# Designing a minibinder against a TfoX N-terminal domain

A phenylalanine in a loop is the landmark of this site on the TfoX N-terminal domain-containing protein from Saccharospirillum. Its neighbours include a histidine and an arginine in another loop and charged residues near the N-terminus. The binder is a 92-residue helical miniprotein.

Target sequence: MDKINRSRRIHYLLQFIPEDLTPQVGIYFGEHVVRVEGQLCLVVTLDGDVGIRATDPELEAKLLRTCGRRNWVAHGRVYEQWYLLPGDQALGQAPVTDWVRQSAEGSAALARREEARMRS

Starting binder: GAAKLFLKFMKKIFRKYRKKFSKKTKRKLKKVYRKFTKIVKSGKLTENKFIDLMGEFVDTLYYADNFDFDIVLPDIKAFLAQLQKFDTFNLQ

This is the structural model for those sequences.
Amino acid sequence: MDKINRSRRIHYLLQFIPEDLTPQVGIYFGEHVVRVEGQLCLVVTLDGDVGIRATDPELEAKLLRTCGRRNWVAHGRVYEQWYLLPGDQALGQAPVTDWVRQSAEGSAALARREEARMRS
Amino acid sequence: GAAKLFLKFMKKIFRKYRKKFSKKTKRKLKKVYRKFTKIVKSGKLTENKFIDLMGEFVDTLYYADNFDFDIVLPDIKAFLAQLQKFDTFNLQ
Repeated sequence: MDKINRSRRIHYLLQFIPEDLTPQVGIYFGEHVVRVEGQLCLVVTLDGDVGIRATDPELEAKLLRTCGRRNWVAHGRVYEQWYLLPGDQALGQAPVTDWVRQSAEGSAALARREEARMRS
Repeated sequence: GAAKLFLKFMKKIFRKYRKKFSKKTKRKLKKVYRKFTKIVKSGKLTENKFIDLMGEFVDTLYYADNFDFDIVLPDIKAFLAQLQKFDTFNLQ
């Protein structure tokens, strides 16, 4: 999958994140990512795979069931809380749309918890 | 080690693609190379600084004007595969 189609894919997935979380598309080691309050929650890899961050145990159990131990690898390191969807997984419907939203919401919660910790 | 792999990778990119880079892109890539070389010589390279400089180099290639980033993907993937064999800090 080329760069243009990877960019289209991340922007397509962006629509499933609540706008009030102010999600930002960016680049991380040449891969398209979404950040919510500075926390990464979504990636389209160099191969075009969709990766979703498991922000809580319930979401992780669901992702593990669908994805197996297929984790995101970036800059030579394995991100064990991140799961890569199967290549034939439909992206525009449940359960993926729910998982994208849940990851974004969980990432915002993690960011707020980190902010509260740093103020103390 | 991993530092030598990154130096070899940057040199390979310069050698293979220099005629395709704008003057601006060449300047940015050379700046990353010089920053990395300086930190390595000083003995002050940390894993976080290493990761930051690798990211700066790859993302400079991504944003390079009039350059097809997908042309360098095989070289990037080969480098990352080699890098994965070295023990570096976990970023979680």

Nothing here is tested at the bench: all structures and effects on binding are predictions.

At the start, binder helix 3 lies against the target's Ile27, Phe29 and Gly30. Helix 4 runs from the target's Lys3 and Arg6 past Leu46 to His75, and the binder's C-terminal loop reaches target Arg77. Each design alters the best design so far, initially the starting binder.

## Design 1

Val58 to Leu in helix 3, with Ile76 to Ala in helix 4, gives a large predicted loss. Leucine touches target Phe29 as valine does, alanine gives up a marginal contact with target Leu46, and binder Asp59 loses its hydrogen bond to the target's Gly30 backbone. The longer leucine may displace the loop, or alanine may leave a gap; the pair cannot be separated.

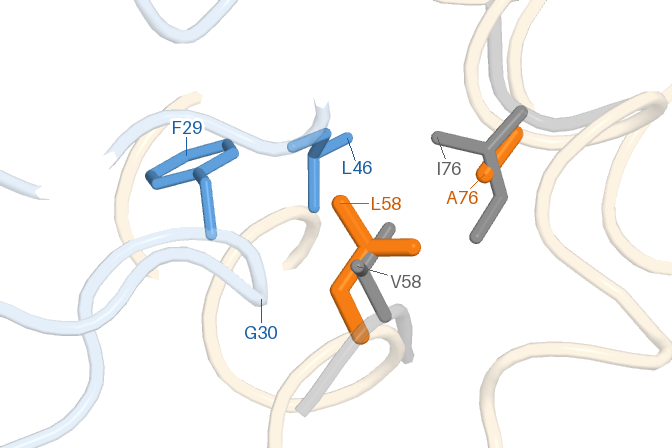
Val58 to Leu and Ile76 to Ala near target Phe29, Gly30 and Leu46, with old side chains gray, new ones orange and target residues blue. Throughout, dashed lines are the polar contacts of just the one model drawn; the text counts only contacts that most of the models share.

## Design 2

With Asp70 to Tyr in helix 4, the design ranks far lower. Aspartate touches target Asp2, hydrogen-bonds to the Lys3 backbone and forms a salt bridge with Arg6. The variant cannot be placed reliably, plausibly because a bulky, neutral ring cannot replace a compact carboxylate in this charged corner.

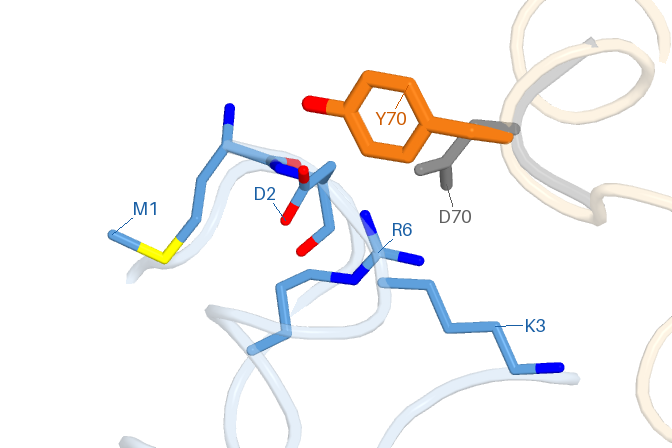
Asp70 to Tyr, laid onto the earlier design's pose, beside target Met1, Asp2, Lys3 and Arg6.

## Design 3

Ile51 to Gln in helix 3 is predicted to impair binding severely. Isoleucine rests against target Phe29 and His75, whereas glutamine keeps only His75. A new contact between binder Glu47 and target Arg77 does not compensate. A flexible amide probably suits these rings less well than a branched hydrocarbon.

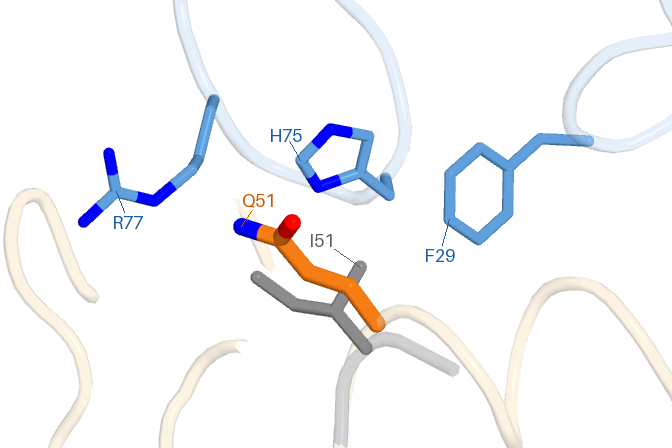
Ile51 to Gln with target Phe29, His75 and Arg77.

## Design 4

Val58 to Ala in helix 3 and Phe69 to Ser in helix 4 make the modelled interface deteriorate sharply. The original side chains cover target Phe29 and Gly30, respectively, and the variant's position on the target is uncertain. Shrinking both likely strips nonpolar cover from the loop, though neither can be blamed alone.

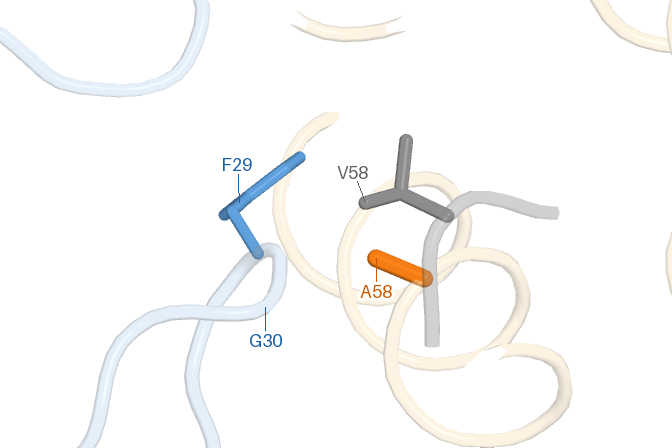
Val58 to Ala with target Phe29 and Gly30.

## Design 5

Gln92 to Tyr, at the binder's C-terminus, is predicted to be neutral. Neither residue settles against the target, so the added ring has no apparent partner. The substitution is not kept.

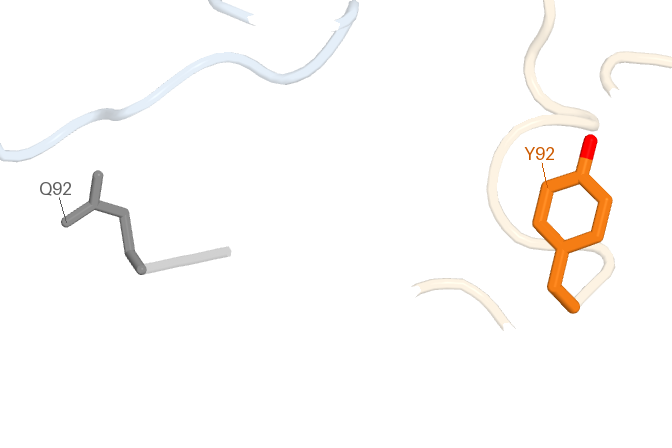
Gln92 to Tyr, with the old binder laid onto the new pose and no target residue near enough to draw.

## Design 6

Leu73 to Phe in helix 4 brings a large predicted loss. Both side chains lie against target Leu46, so the contacts do not explain the result. One possibility is that a broad, rigid ring fits poorly where an aliphatic chain sits comfortably.

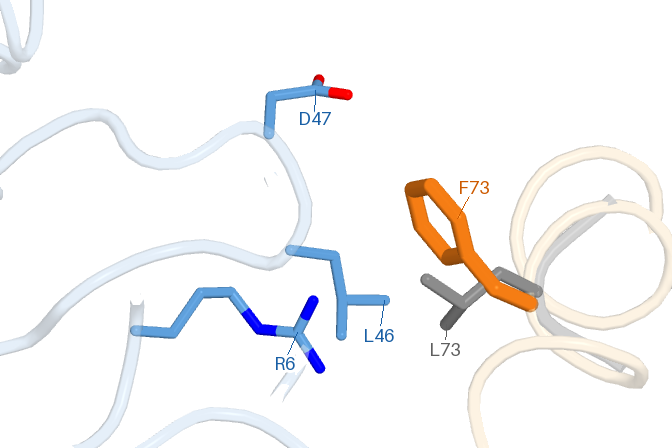
Leu73 to Phe with target Arg6, Leu46 and Asp47.

## Design 7

Leu91 to Phe in the C-terminal loop leaves the ranking essentially unchanged. Neither side chain makes lasting contact with the target, so the extra nonpolar surface seems to go unused. The starting binder remains the best design so far.

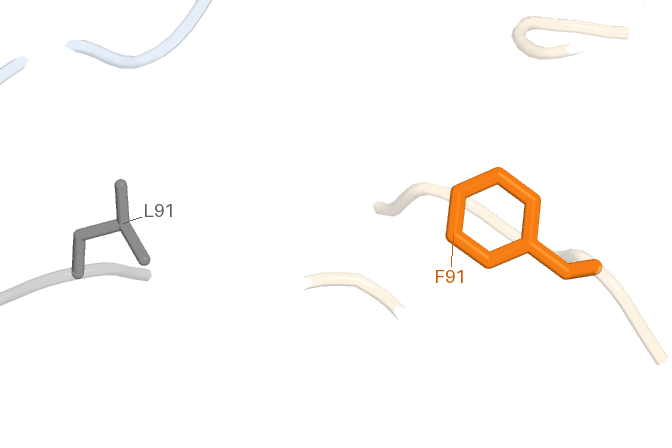
Leu91 to Phe, with the old binder laid onto the new pose and no target residue within drawing range.

## Design 8

Asp59 to Asn in helix 3, with Thr88 to Asn in the C-terminal loop, gives a predicted gain. Asn59 retains aspartate's hydrogen bonds to the backbone of target Phe29 and Gly30, and also touches Ile27 and bonds to its backbone. An amide can donate as well as accept hydrogen bonds, which may suit exposed backbone better than a carboxylate does.

Position 88 only grazes target Arg77 before and after, while binder Leu83 gains contact with target His75. The contacts point toward Asn59 without isolating it. Both substitutions are carried forward.

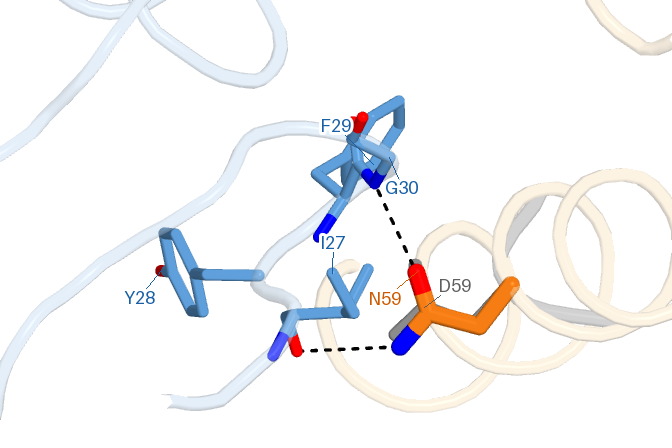
Asp59 to Asn with target Ile27, Tyr28, Phe29 and Gly30.

## Design 9

Glu47 to Arg in helix 3 is predicted to be deleterious. In the best design so far, glutamate forms a salt bridge with target Arg77. Arginine still touches that residue but brings a like charge close, probably trading attraction for repulsion. Binder Leu83 and Phe89 also lose contact with target His75 and Arg77, respectively.

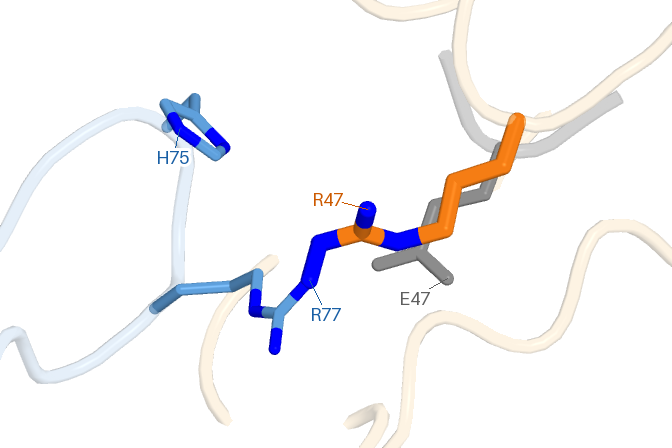
Glu47 to Arg with target His75 and Arg77.

## Design 10

Combining Val58 to Ser in helix 3 with Gln84 to Arg in helix 4, this design ranks far lower. Serine stays against target Phe29 and hydrogen-bonds to its backbone, and arginine adds target Val73 to glutamine's contact with Gly76. Binder Ile51 and Phe69 newly reach target Tyr28 and Phe29, respectively.

However, binder Asn59 loses its bonds to the target's Phe29 and Gly30 backbone. The loop seems to be held differently, and the new contacts may not replace the old ones. Either substitution could be responsible.

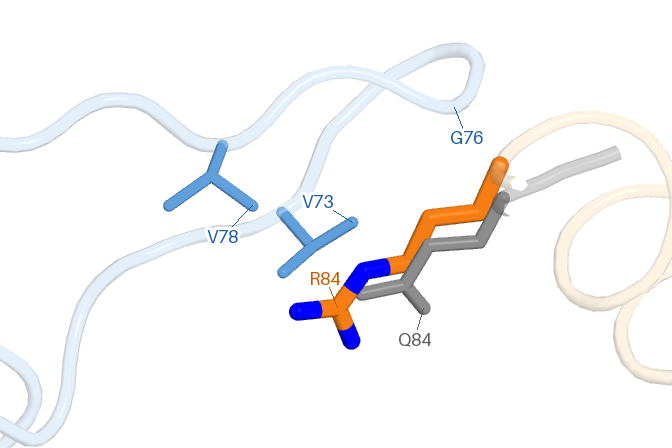
Gln84 to Arg with target Val73, Gly76 and Val78.

## Design 11

Leu73 to Phe, now in the binder carrying Asn59 and Asn88, is predicted to impair binding severely. The ring again keeps leucine's contact with target Leu46, but further along helix 4, binder Leu83 leaves target His75. Together with design 6, this suggests that the extra bulk disturbs how the helix sits.

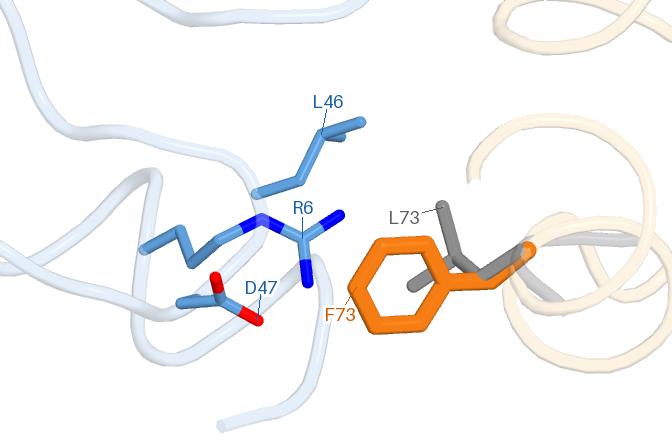
Leu73 to Phe in the Asn59 binder, with target Arg6, Leu46 and Asp47.

## Design 12

With Phe89 to Tyr in the C-terminal loop, the modelled interface improves. The ring still rests against target Arg77, and tyrosine adds hydrogen bonds to the backbone and side chain of target His75. The hydroxyl probably anchors a ring that is already well placed.

Binder Ile51 and Phe69 pick up contact with target Phe29 and Gly30, respectively, while binder Leu80 loses Phe29. This becomes the best design so far.

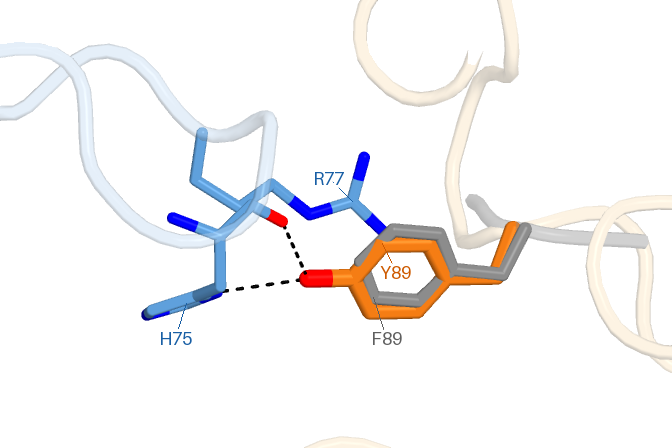
Phe89 to Tyr with target His75 and Arg77.

## Design 13

Val32 to Ile in helix 2 yields no appreciable predicted gain or loss. Neither residue engages the target, so an extra methylene here has little evident bearing on the interface. Valine stays.

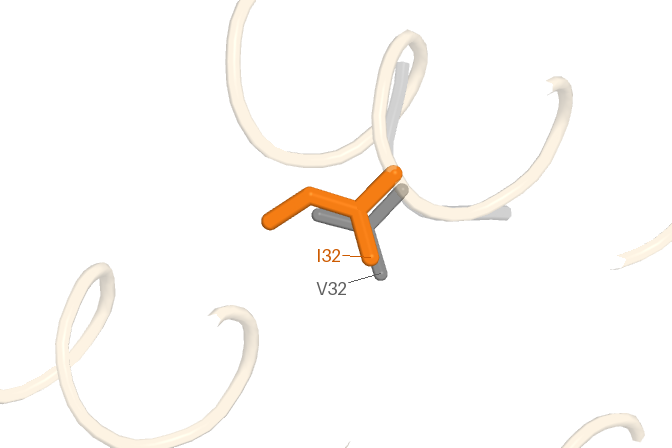
Val32 to Ile, with no target residue close enough to show.

## Design 14

Gly55 to Asn and Tyr62 to Glu in helix 3, with Phe69 to Tyr in helix 4, produce a large predicted loss. Where glycine hardly reaches target Phe29, asparagine touches Tyr28 and Phe29 and bonds to the latter's backbone. Glu62 forms a salt bridge with target Lys3 and keeps Ile27, but gives up tyrosine's contacts with Gly30 and His32, including the hydrogen bond to His32.

Tyr69 keeps target Gly30 but loses Leu46, and binder Asp70 releases target Asp2 and the Lys3 backbone. Lost ring contacts may outweigh the new polar bonds, though no single substitution is isolated.

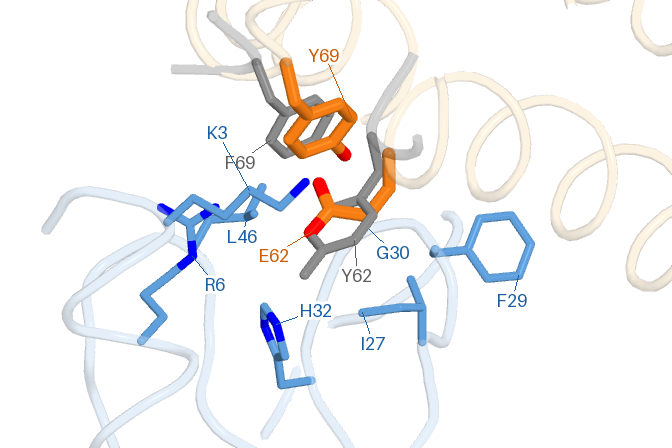
Tyr62 to Glu and Phe69 to Tyr with target Lys3, Arg6, Ile27, Phe29, Gly30, His32 and Leu46.

## Design 15

Ile51 to Phe in helix 3, with Asp87 to Glu and Tyr89 to Trp in the C-terminal loop, is predicted to be strongly deleterious. Phe51 keeps target His75 but trades Phe29 for Arg77. Position 87 shifts its faint contact from target Arg77 to Gly76. Trp89 holds none of tyrosine's contacts with target His75 and Arg77, and binder Phe69 and Leu83 lose target Leu46 and His75, respectively.

Losing the hydroxyl and crowding this region with larger rings are plausible causes that cannot be told apart.

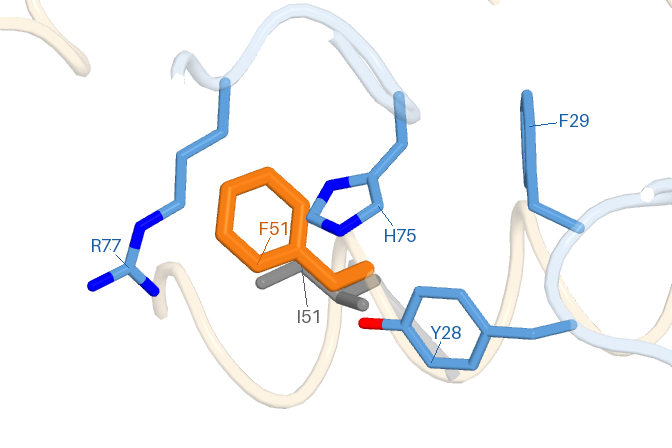
Ile51 to Phe with target Tyr28, Phe29, His75 and Arg77.

## Design 16

Gly55 to Asn in helix 3, with Leu73 to Ile and Leu80 to Gln in helix 4, is predicted to improve binding. Asn55 turns glycine's glancing contact with target Phe29 into fuller packing and a backbone hydrogen bond. Ile73 stays against target Leu46. Gln80 keeps leucine's contact with target His75 and adds a bond to its backbone. Binder Ile76 now meets target Leu46, and the backbone of binder Asp87 bonds to target Arg77.

The amides may help by pairing with exposed loop backbone, but the gain belongs to the set, especially as Asn55 also appears in the loss of design 14. All three are kept.

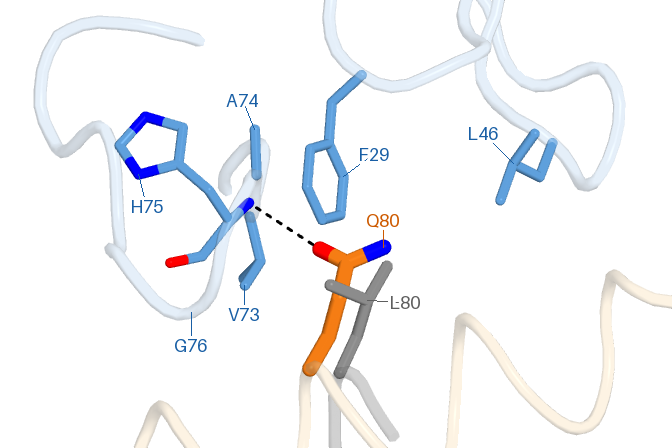
Leu80 to Gln with target Phe29, Leu46, Val73, Ala74, His75 and Gly76.

## What this target wants

Design 16 is the best overall, ranking far higher than the start with a confidently predicted interface. It carries Asn55, Asn59, Ile73, Gln80, Asn88 and Tyr89.

Final binder: GAAKLFLKFMKKIFRKYRKKFSKKTKRKLKKVYRKFTKIVKSGKLTENKFIDLMNEFVNTLYYADNFDFDIVIPDIKAFQAQLQKFDNYNLQ

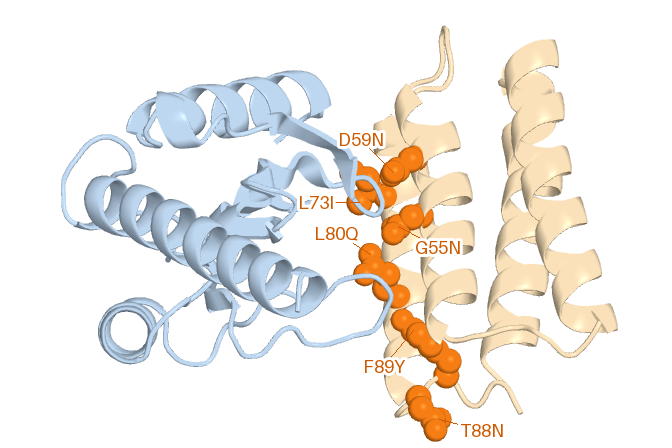
The final complex, with the target pale blue, the binder pale orange and side chains that differ from the start as orange spheres.

The predictions favor nonpolar packing combined with neutral hydrogen bonds to the target's loops. Around target Phe29 and Gly30, they favor binder Met54, Val58 and Phe69 for cover and Asn55 and Asn59 for backbone bonding, with Tyr62 spanning target Lys3, Ile27 and His32. At target His75, they favor aliphatic Ile51 and the polar tips of Gln80 and Tyr89. Target Leu46 appears to prefer leucine or isoleucine at binder position 73. Charges pair at the edges: binder Asp70 with target Arg6, binder Glu47 with target Arg77, and binder Lys77 with target Asp47.

Among the beneficial substitutions only Tyr89 is isolated. Met54 and Lys77 are never varied, and positions 58, 62 and 69 change only in combinations.

The predictions argue against phenylalanine at binder position 73, tyrosine at 70, glutamine at 51 and a positive charge at 47. They also disfavor combinations that replace Val58, Tyr62 or Tyr89, even when new contacts appear. The substitutions tried at positions 32, 91 and 92, which do not engage the target, offer no predicted benefit.